Engineer: The target is acylphosphatase from Helicobacter, and the binder is a nanobody. The site covers a helical stretch of the enzyme and the strands beside it.

The target sequence is: MKKRCEFLIFGKVQGVGFRRFVKYRVDKLNEESKVLSGNVCNLSDGSVRVIAQGEEEALEKLCKILEIGPIKSEVERIQSREIDIDESLNDFEILR

The starting nanobody is: QVQLQESGGGLVQAGGSLRLSCTTSGRISSIALVSWFRQAPGEEREFVGAIRWASGRTDYADSVKGRFTISRDNAKNTFYLQMNSLKTEDTAVYYCAARGIFRRTASDEPDYWGQGTQVTVSS

The predicted pose of the binder on its target:
Amino acid sequence: MKKRCEFLIFGKVQGVGFRRFVKYRVDKLNEESKVLSGNVCNLSDGSVRVIAQGEEEALEKLCKILEIGPIKSEVERIQSREIDIDESLNDFEILR
Amino acid sequence: QVQLQESGGGLVQAGGSLRLSCTTSGRISSIALVSWFRQAPGEEREFVGAIRWASGRTDYADSVKGRFTISRDNAKNTFYLQMNSLKTEDTAVYYCAARGIFRRTASDEPDYWGQGTQVTVSS
Repeated sequence: MKKRCEFLIFGKVQGVGFRRFVKYRVDKLNEESKVLSGNVCNLSDGSVRVIAQGEEEALEKLCKILEIGPIKSEVERIQSREIDIDESLNDFEILR
Repeated sequence: QVQLQESGGGLVQAGGSLRLSCTTSGRISSIALVSWFRQAPGEEREFVGAIRWASGRTDYADSVKGRFTISRDNAKNTFYLQMNSLKTEDTAVYYCAARGIFRRTASDEPDYWGQGTQVTVSS
């Protein structure tokens, strides 16, 4: 069953290549078939927001990827919550 | 869909050590964070520390920092609270708790709780 999640990522996470890291890792997960759609952006409070939609297993893999982050990052806290499905989502993109 | 079971509580003298265990079962792939809380009689439940599932990053309450350590054994799906230099003020029921990935609220509160294990520190 597909779910859509908002992940808010706090710590030393902006200016460290986080958005490109997420996009790269999602593209790797999507190589054989599209398993995740959504977007990643920086927020004005210094956090990174990831919106992702897919099956639970793909979202679980993504959450673990986000917990680690790129080498220059320090992920201190992630808030996740389930939000309503968006039937129009097709791709995973960097916003801003 | 996640179950938590604490063990390892007991009576210990001040200055002593004790290790609590939290065994996780069920859909453990959905866990994001494992936490320890404690509650003394007549008091509110208080945060002790937490460990992030994927990164292993830990965080502790100031009252226990330097004395308590959280660790994990991924092969057994078990998390530990190592408590050193125990004080009588550490006497409480200790709870293991978990926060999942798939939640409808952004609350910081845990989604799953164990039943608790008593720790009594005598002087």

Analyst: Nothing here has been made or tested, so structures and binding effects alike are predictions. Numbering runs sequentially along each chain, with no antibody scheme.

Engineer: The first candidate is R27Y, in the binder's CDR1 loop, where Arg27 forms salt bridges with target Glu56 and Glu60. Is that a gain or a loss for binding?

Analyst: A predicted loss. Tyrosine hydrogen-bonds to both glutamates and rests against Glu60, but neutral contacts probably cannot replace a positive charge beside two acids. The starting design remains the current lead.

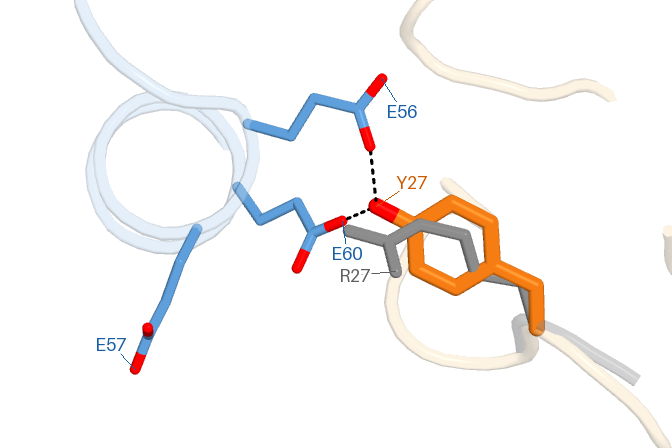
R27Y is shown with the old side chain in gray, the new one in orange, and target Glu56, Glu57 and Glu60 in blue. Dashes in these pictures mark polar contacts in a single prediction; the text counts only contacts that most of the models share.

Engineer: In CDR3, Ile101 lies against target Phe7, Glu60 and Cys63, with a backbone hydrogen bond to Ser80. Binder Phe102 nestles among target Lys3, Cys5, Glu56, Leu59 and Glu60. Does I101E/F102K hurt binding?

Analyst: Yes, predicted binding suffers badly, and neither new residue can be placed reliably. Putting charges into a partly hydrophobic patch is the likely cause, though the two effects cannot be separated.

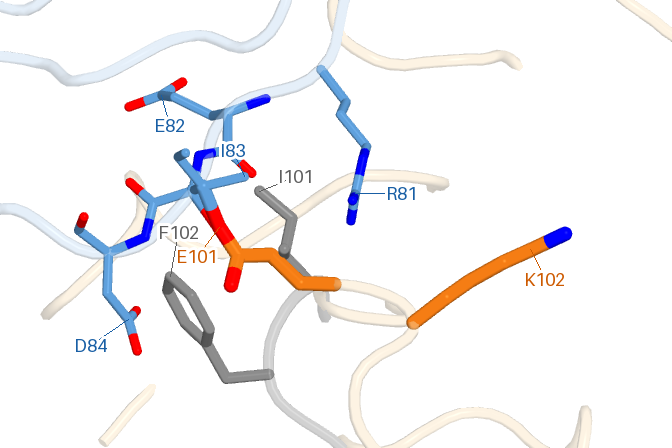
I101E/F102K is shown near target Arg81, Glu82, Ile83 and Asp84, with the old binder laid onto the new pose.

Engineer: Ala106, also in CDR3, only grazes target Gln79 and Arg81. Is A106P beneficial, detrimental or neutral?

Analyst: Detrimental, as modelled. Proline makes the same faint contacts, so they don't explain the decline. Its ring may constrain the loop unfavorably.

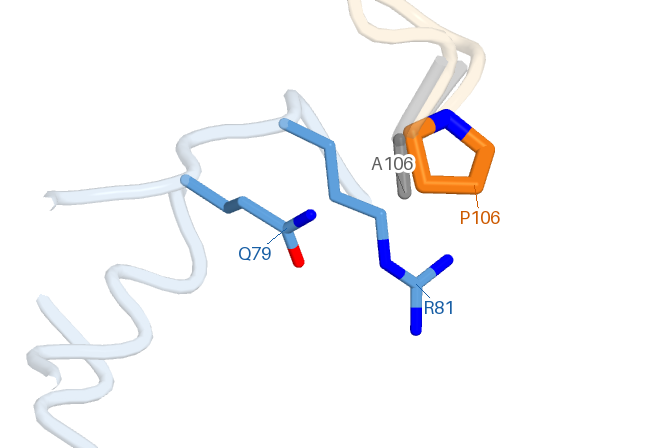
A106P is shown beside target Gln79 and Arg81.

Engineer: Arg52 in CDR2 leans on target Glu67 and forms a salt bridge with it. Is binding lost with R52N?

Analyst: Yes, computed binding declines. Asparagine hardly reaches target Glu67 and Glu76, and is probably too short to replace the arginine's contacts.

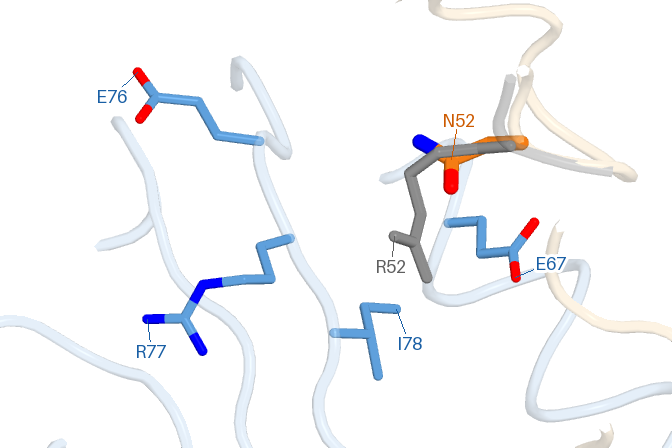
R52N is shown with target Glu67, Glu76, Arg77 and Ile78.

Engineer: Back to binder Arg27 and its salt bridges to target Glu56 and Glu60. Is R27Q bad news for binding?

Analyst: Yes, binding is expected to suffer. Glutamine finds no lasting contact with the target, which suggests that polarity without charge is insufficient here.

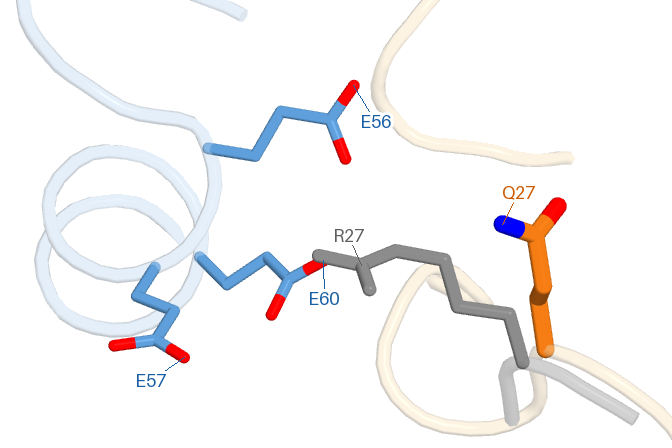
R27Q is shown with target Glu56, Glu57 and Glu60.

Engineer: S30H/F102Y changes CDR1's Ser30, which brushes target Glu60, and CDR3's Phe102, seated in the patch around target Cys5 and Leu59. Gain or loss?

Analyst: A large predicted loss, with no dependable placement for either residue. The patch may not accommodate tyrosine's hydroxyl, but the histidine could also be responsible.

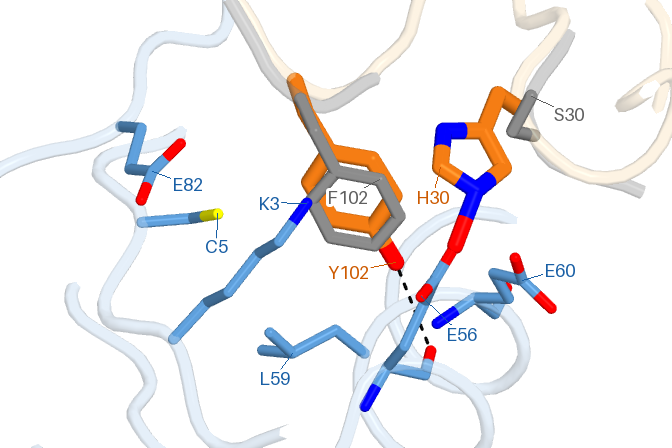
S30H/F102Y is shown with target Lys3, Cys5, Glu56, Leu59, Glu60 and Glu82.

Engineer: A106F replaces the binder alanine that skims target Gln79 and Arg81. Does it hurt binding?

Analyst: No, it is predicted to help greatly, and this candidate becomes the current lead. Phenylalanine lies across target Glu6, Leu8, Gln79, Ser80 and Arg81, while binder Ser107 gains a backbone hydrogen bond to Gln79. The broad ring probably covers strand surface that alanine leaves exposed.

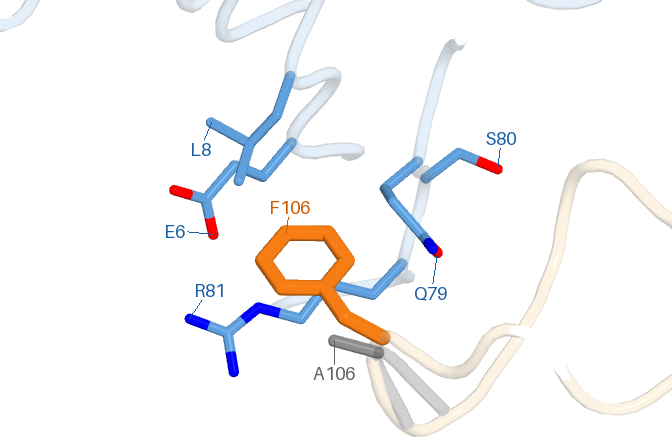
A106F is shown with target Glu6, Leu8, Gln79, Ser80 and Arg81.

Engineer: F106L exchanges that ring, spread over the target's strands, for leucine. Beneficial, detrimental or neutral?

Analyst: Strongly detrimental in the prediction. Leucine still meets target Leu8, Gln79, Ser80 and Arg81, and makes a backbone hydrogen bond to Gln79. However, contact with target Glu6 goes, as does binder Ser107's hydrogen bond. Hydrophobicity alone seems insufficient, and the ring's reach or flatness may matter.

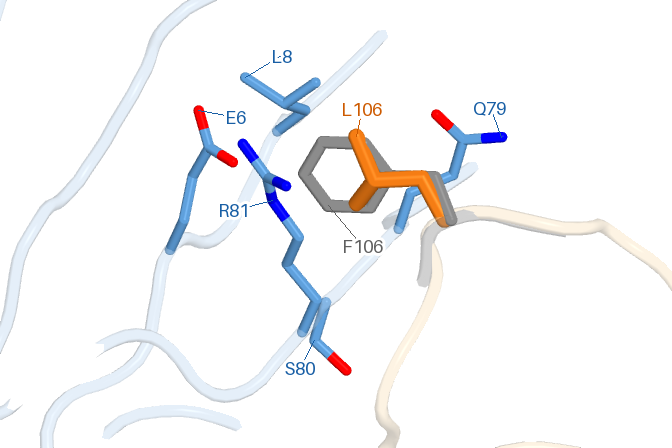
F106L is shown with target Glu6, Leu8, Gln79, Ser80 and Arg81.

Engineer: R27K puts lysine where the binder's arginine pairs with target Glu56 and Glu60. Is binding lost?

Analyst: No, predicted binding is preserved. Lysine keeps both salt bridges. Taken with tyrosine and glutamine, that points to positive charge as the requirement. With no clear gain, the current lead keeps arginine.

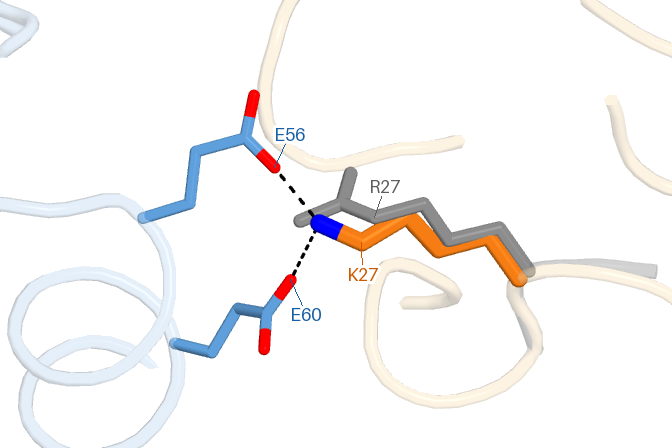
R27K is shown with target Glu56 and Glu60.

Engineer: Ala32 in CDR1 makes only glancing contact with target Glu67. Is A32I bad news?

Analyst: No, good news: modelled binding rises. Isoleucine lightly touches target Cys63, Glu67, Ile78 and Ser80, perhaps filling spare room between helix and strand. The current lead now carries A32I/A106F.

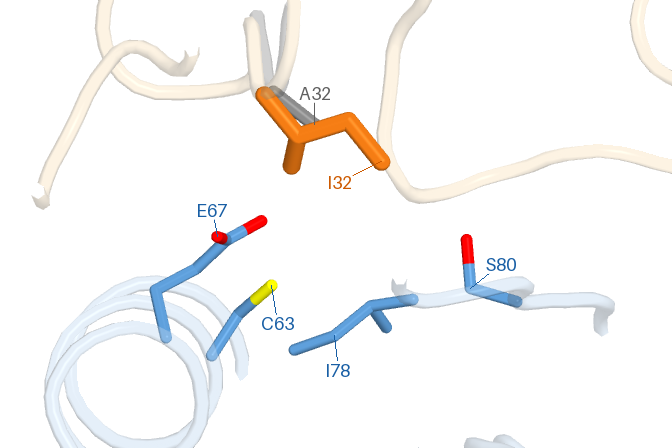
A32I is shown with target Cys63, Glu67, Ile78 and Ser80.

Engineer: Gly56 in CDR2 has no consistent contact with the target. Is G56L a gain or a loss?

Analyst: Neither; the prediction is a wash. Leucine doesn't engage the target either. Binder Arg52 gains a hydrogen bond to target Glu76's backbone, and binder Ala54 and Ser55 add contacts with target Glu67, while binder Phe102 loses one with target Glu82. These shifts bring no clear benefit, so glycine stays.

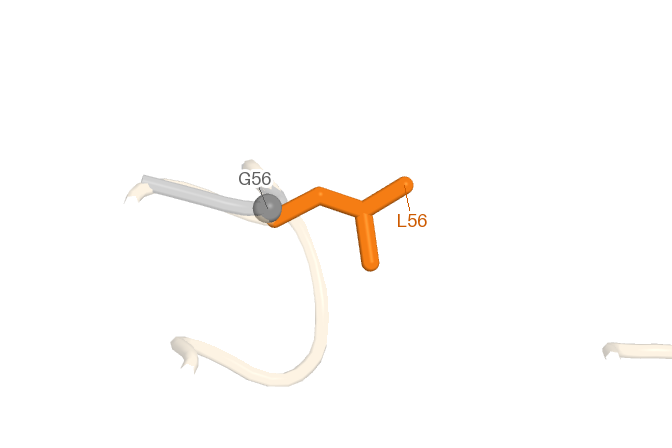
G56L is shown with no target residue close enough to be drawn.

Engineer: Binder Phe106 covers target Glu6, Leu8 and Gln79 through Arg81. Does F106N hurt binding?

Analyst: Yes, it weakens computed binding. Asparagine only brushes target Gln79 and Arg81, and binder Phe102 loses contact with target Glu82. Losing the ring is the likely cause, though the contacts don't explain why leucine, which keeps more of them, takes the steeper fall.

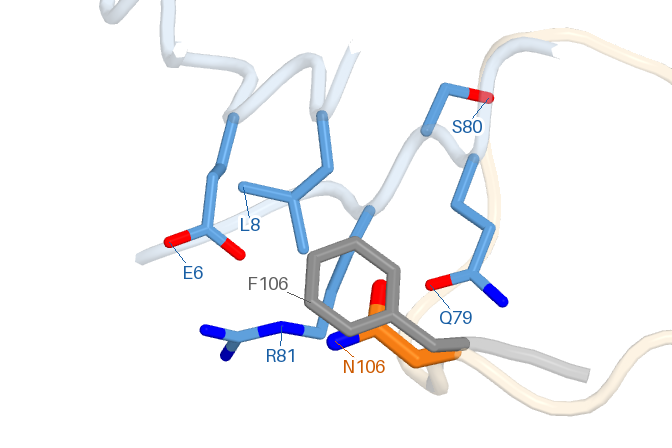
F106N is shown with target Glu6, Leu8, Gln79, Ser80 and Arg81.

Engineer: L33T/R52Y changes CDR1's Leu33, which has no stable target contact, and CDR2's Arg52, salt-bridged to target Glu67. Beneficial, detrimental or neutral?

Analyst: Beneficial, by prediction, and both substitutions join the current lead. Tyrosine rests against target Glu67 and Arg77 and hydrogen-bonds to the backbone of Ile78, while threonine stays disengaged. Binder Ser29 and Ala54 gain backbone hydrogen bonds to target Lys64 and Glu67, respectively. Binder Ile32 settles onto target Cys63, though binder Phe102 loses contact with target Glu82. Given asparagine's result, reach may matter more than charge at position 52, but neither substitution is tried alone.

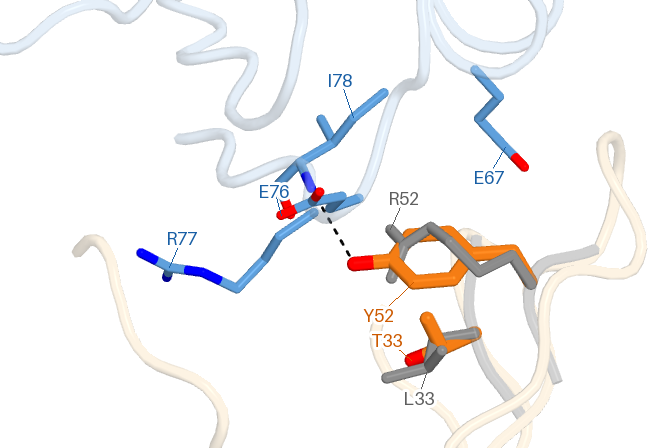
L33T/R52Y is shown with target Glu67, Glu76, Arg77 and Ile78.

Engineer: Thr105 in CDR3 just skims target Ser80 and Arg81. Is binding lost with T105Q?

Analyst: No, it is expected to hold about level. Glutamine makes the same marginal contacts, so this side chain probably contributes little. Threonine stays.

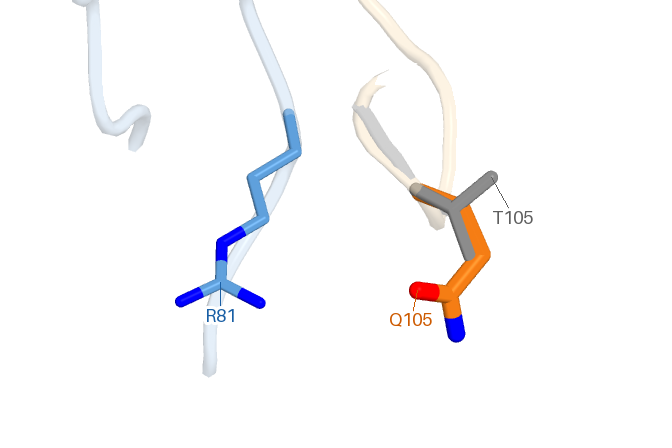
T105Q is shown beside target Arg81.

Engineer: Binder Ile32 sits against target Cys63, and CDR3's Arg104 lightly touches target Arg81 and Glu82. Is I32K/R104E bad news?

Analyst: Yes, predicted binding drops sharply. Lysine presses against target Cys63 and Ile78, glutamate keeps the same light contacts, and binder Ser107 and Asp108 lose their hydrogen bonds to target Gln79. Burying lysine's charge could be costly, as could placing an acid near target Glu82, and either or both may be responsible.

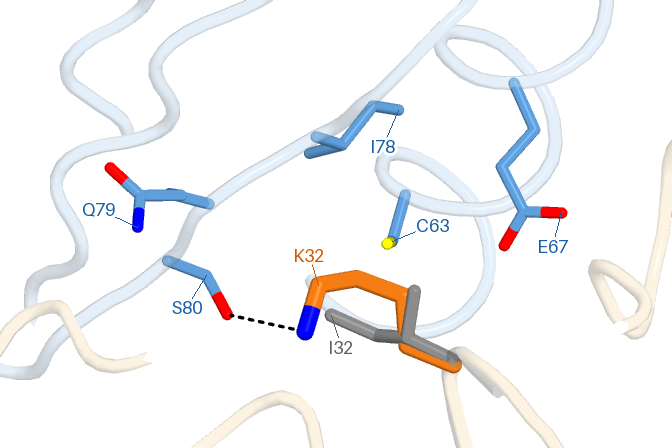
I32K is shown with target Cys63, Glu67, Ile78, Gln79 and Ser80.

Engineer: F102R replaces the CDR3 ring tucked among target Lys3, Cys5, Glu56, Leu59 and Glu60. Gain or loss?

Analyst: A large computed loss. Arginine leaves that patch and only grazes target Ser80 and Glu82. Despite the nearby glutamates, the surface around target Cys5 and Leu59 seems to need a nonpolar occupant.

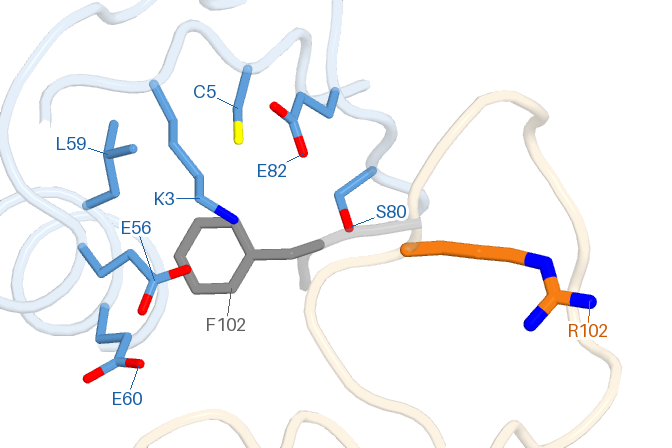
F102R is shown with target Lys3, Cys5, Glu56, Leu59, Glu60, Ser80 and Glu82.

Engineer: I32Y/F106R replaces the binder's isoleucine on target Cys63 and its phenylalanine across the target's strands. Does it hurt binding?

Analyst: Yes, modelled binding falls steeply. The new tyrosine contacts target Cys63, Glu67 and Ile78 and hydrogen-bonds to Ile78's backbone, while binder Tyr52 loses that bond and its contact with target Arg77. The arginine forms a salt bridge with target Glu6 and lies against Leu8 and Arg81, close to the latter's like charge. Binder Ser107 loses its bond to target Gln79, although binder Ser55 gains one to target Glu67. Competing tyrosines and charge repulsion are both plausible causes.

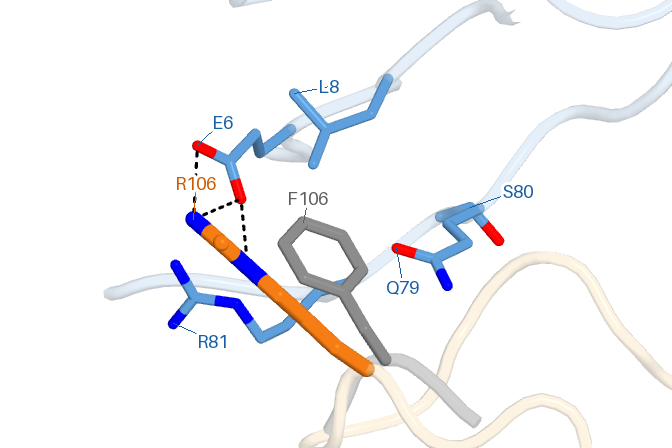
F106R is shown with target Glu6, Leu8, Gln79, Ser80 and Arg81.

Engineer: Which design comes out best overall?

Analyst: The one carrying A32I/L33T/R52Y/A106F. It is predicted to bind far better than the starting nanobody, and its interface is modelled with confidence.

Its sequence is: QVQLQESGGGLVQAGGSLRLSCTTSGRISSIITVSWFRQAPGEEREFVGAIYWASGRTDYADSVKGRFTISRDNAKNTFYLQMNSLKTEDTAVYYCAARGIFRRTFSDEPDYWGQGTQVTVSS

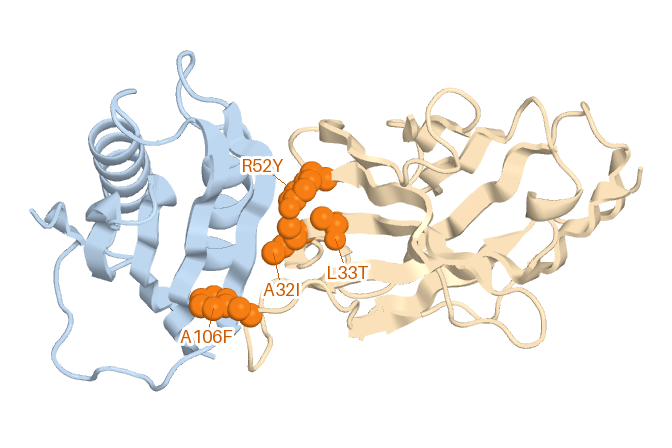
The whole final complex is shown with the target in pale blue, the binder in pale orange, and the A32I/L33T/R52Y/A106F side chains as orange spheres.

Engineer: What does this target want from a binder?

Analyst: The predictions favor two phenylalanines in CDR3: Phe102 against target Cys5 and Leu59, and Phe106 across the strands around target Leu8 and Gln79 through Arg81. Binder Ile101 adds hydrophobic contact with target Phe7 and Cys63, though it is never varied alone. In CDR1, they favor a positive charge at position 27, arginine or lysine, facing target Glu56 and Glu60, and isoleucine at 32 beside target Cys63. In CDR2, they favor a side chain at 52 long enough to rest on target Glu67, with tyrosine doing best in combination with binder Thr33.

They disfavor neutral replacements at binder position 27, a short asparagine at 52, a charge at 102, and proline, leucine or asparagine at 106. The pairs I101E/F102K, S30H/F102Y, I32K/R104E and I32Y/F106R are also predicted to be very costly, although the blame within each pair remains unresolved.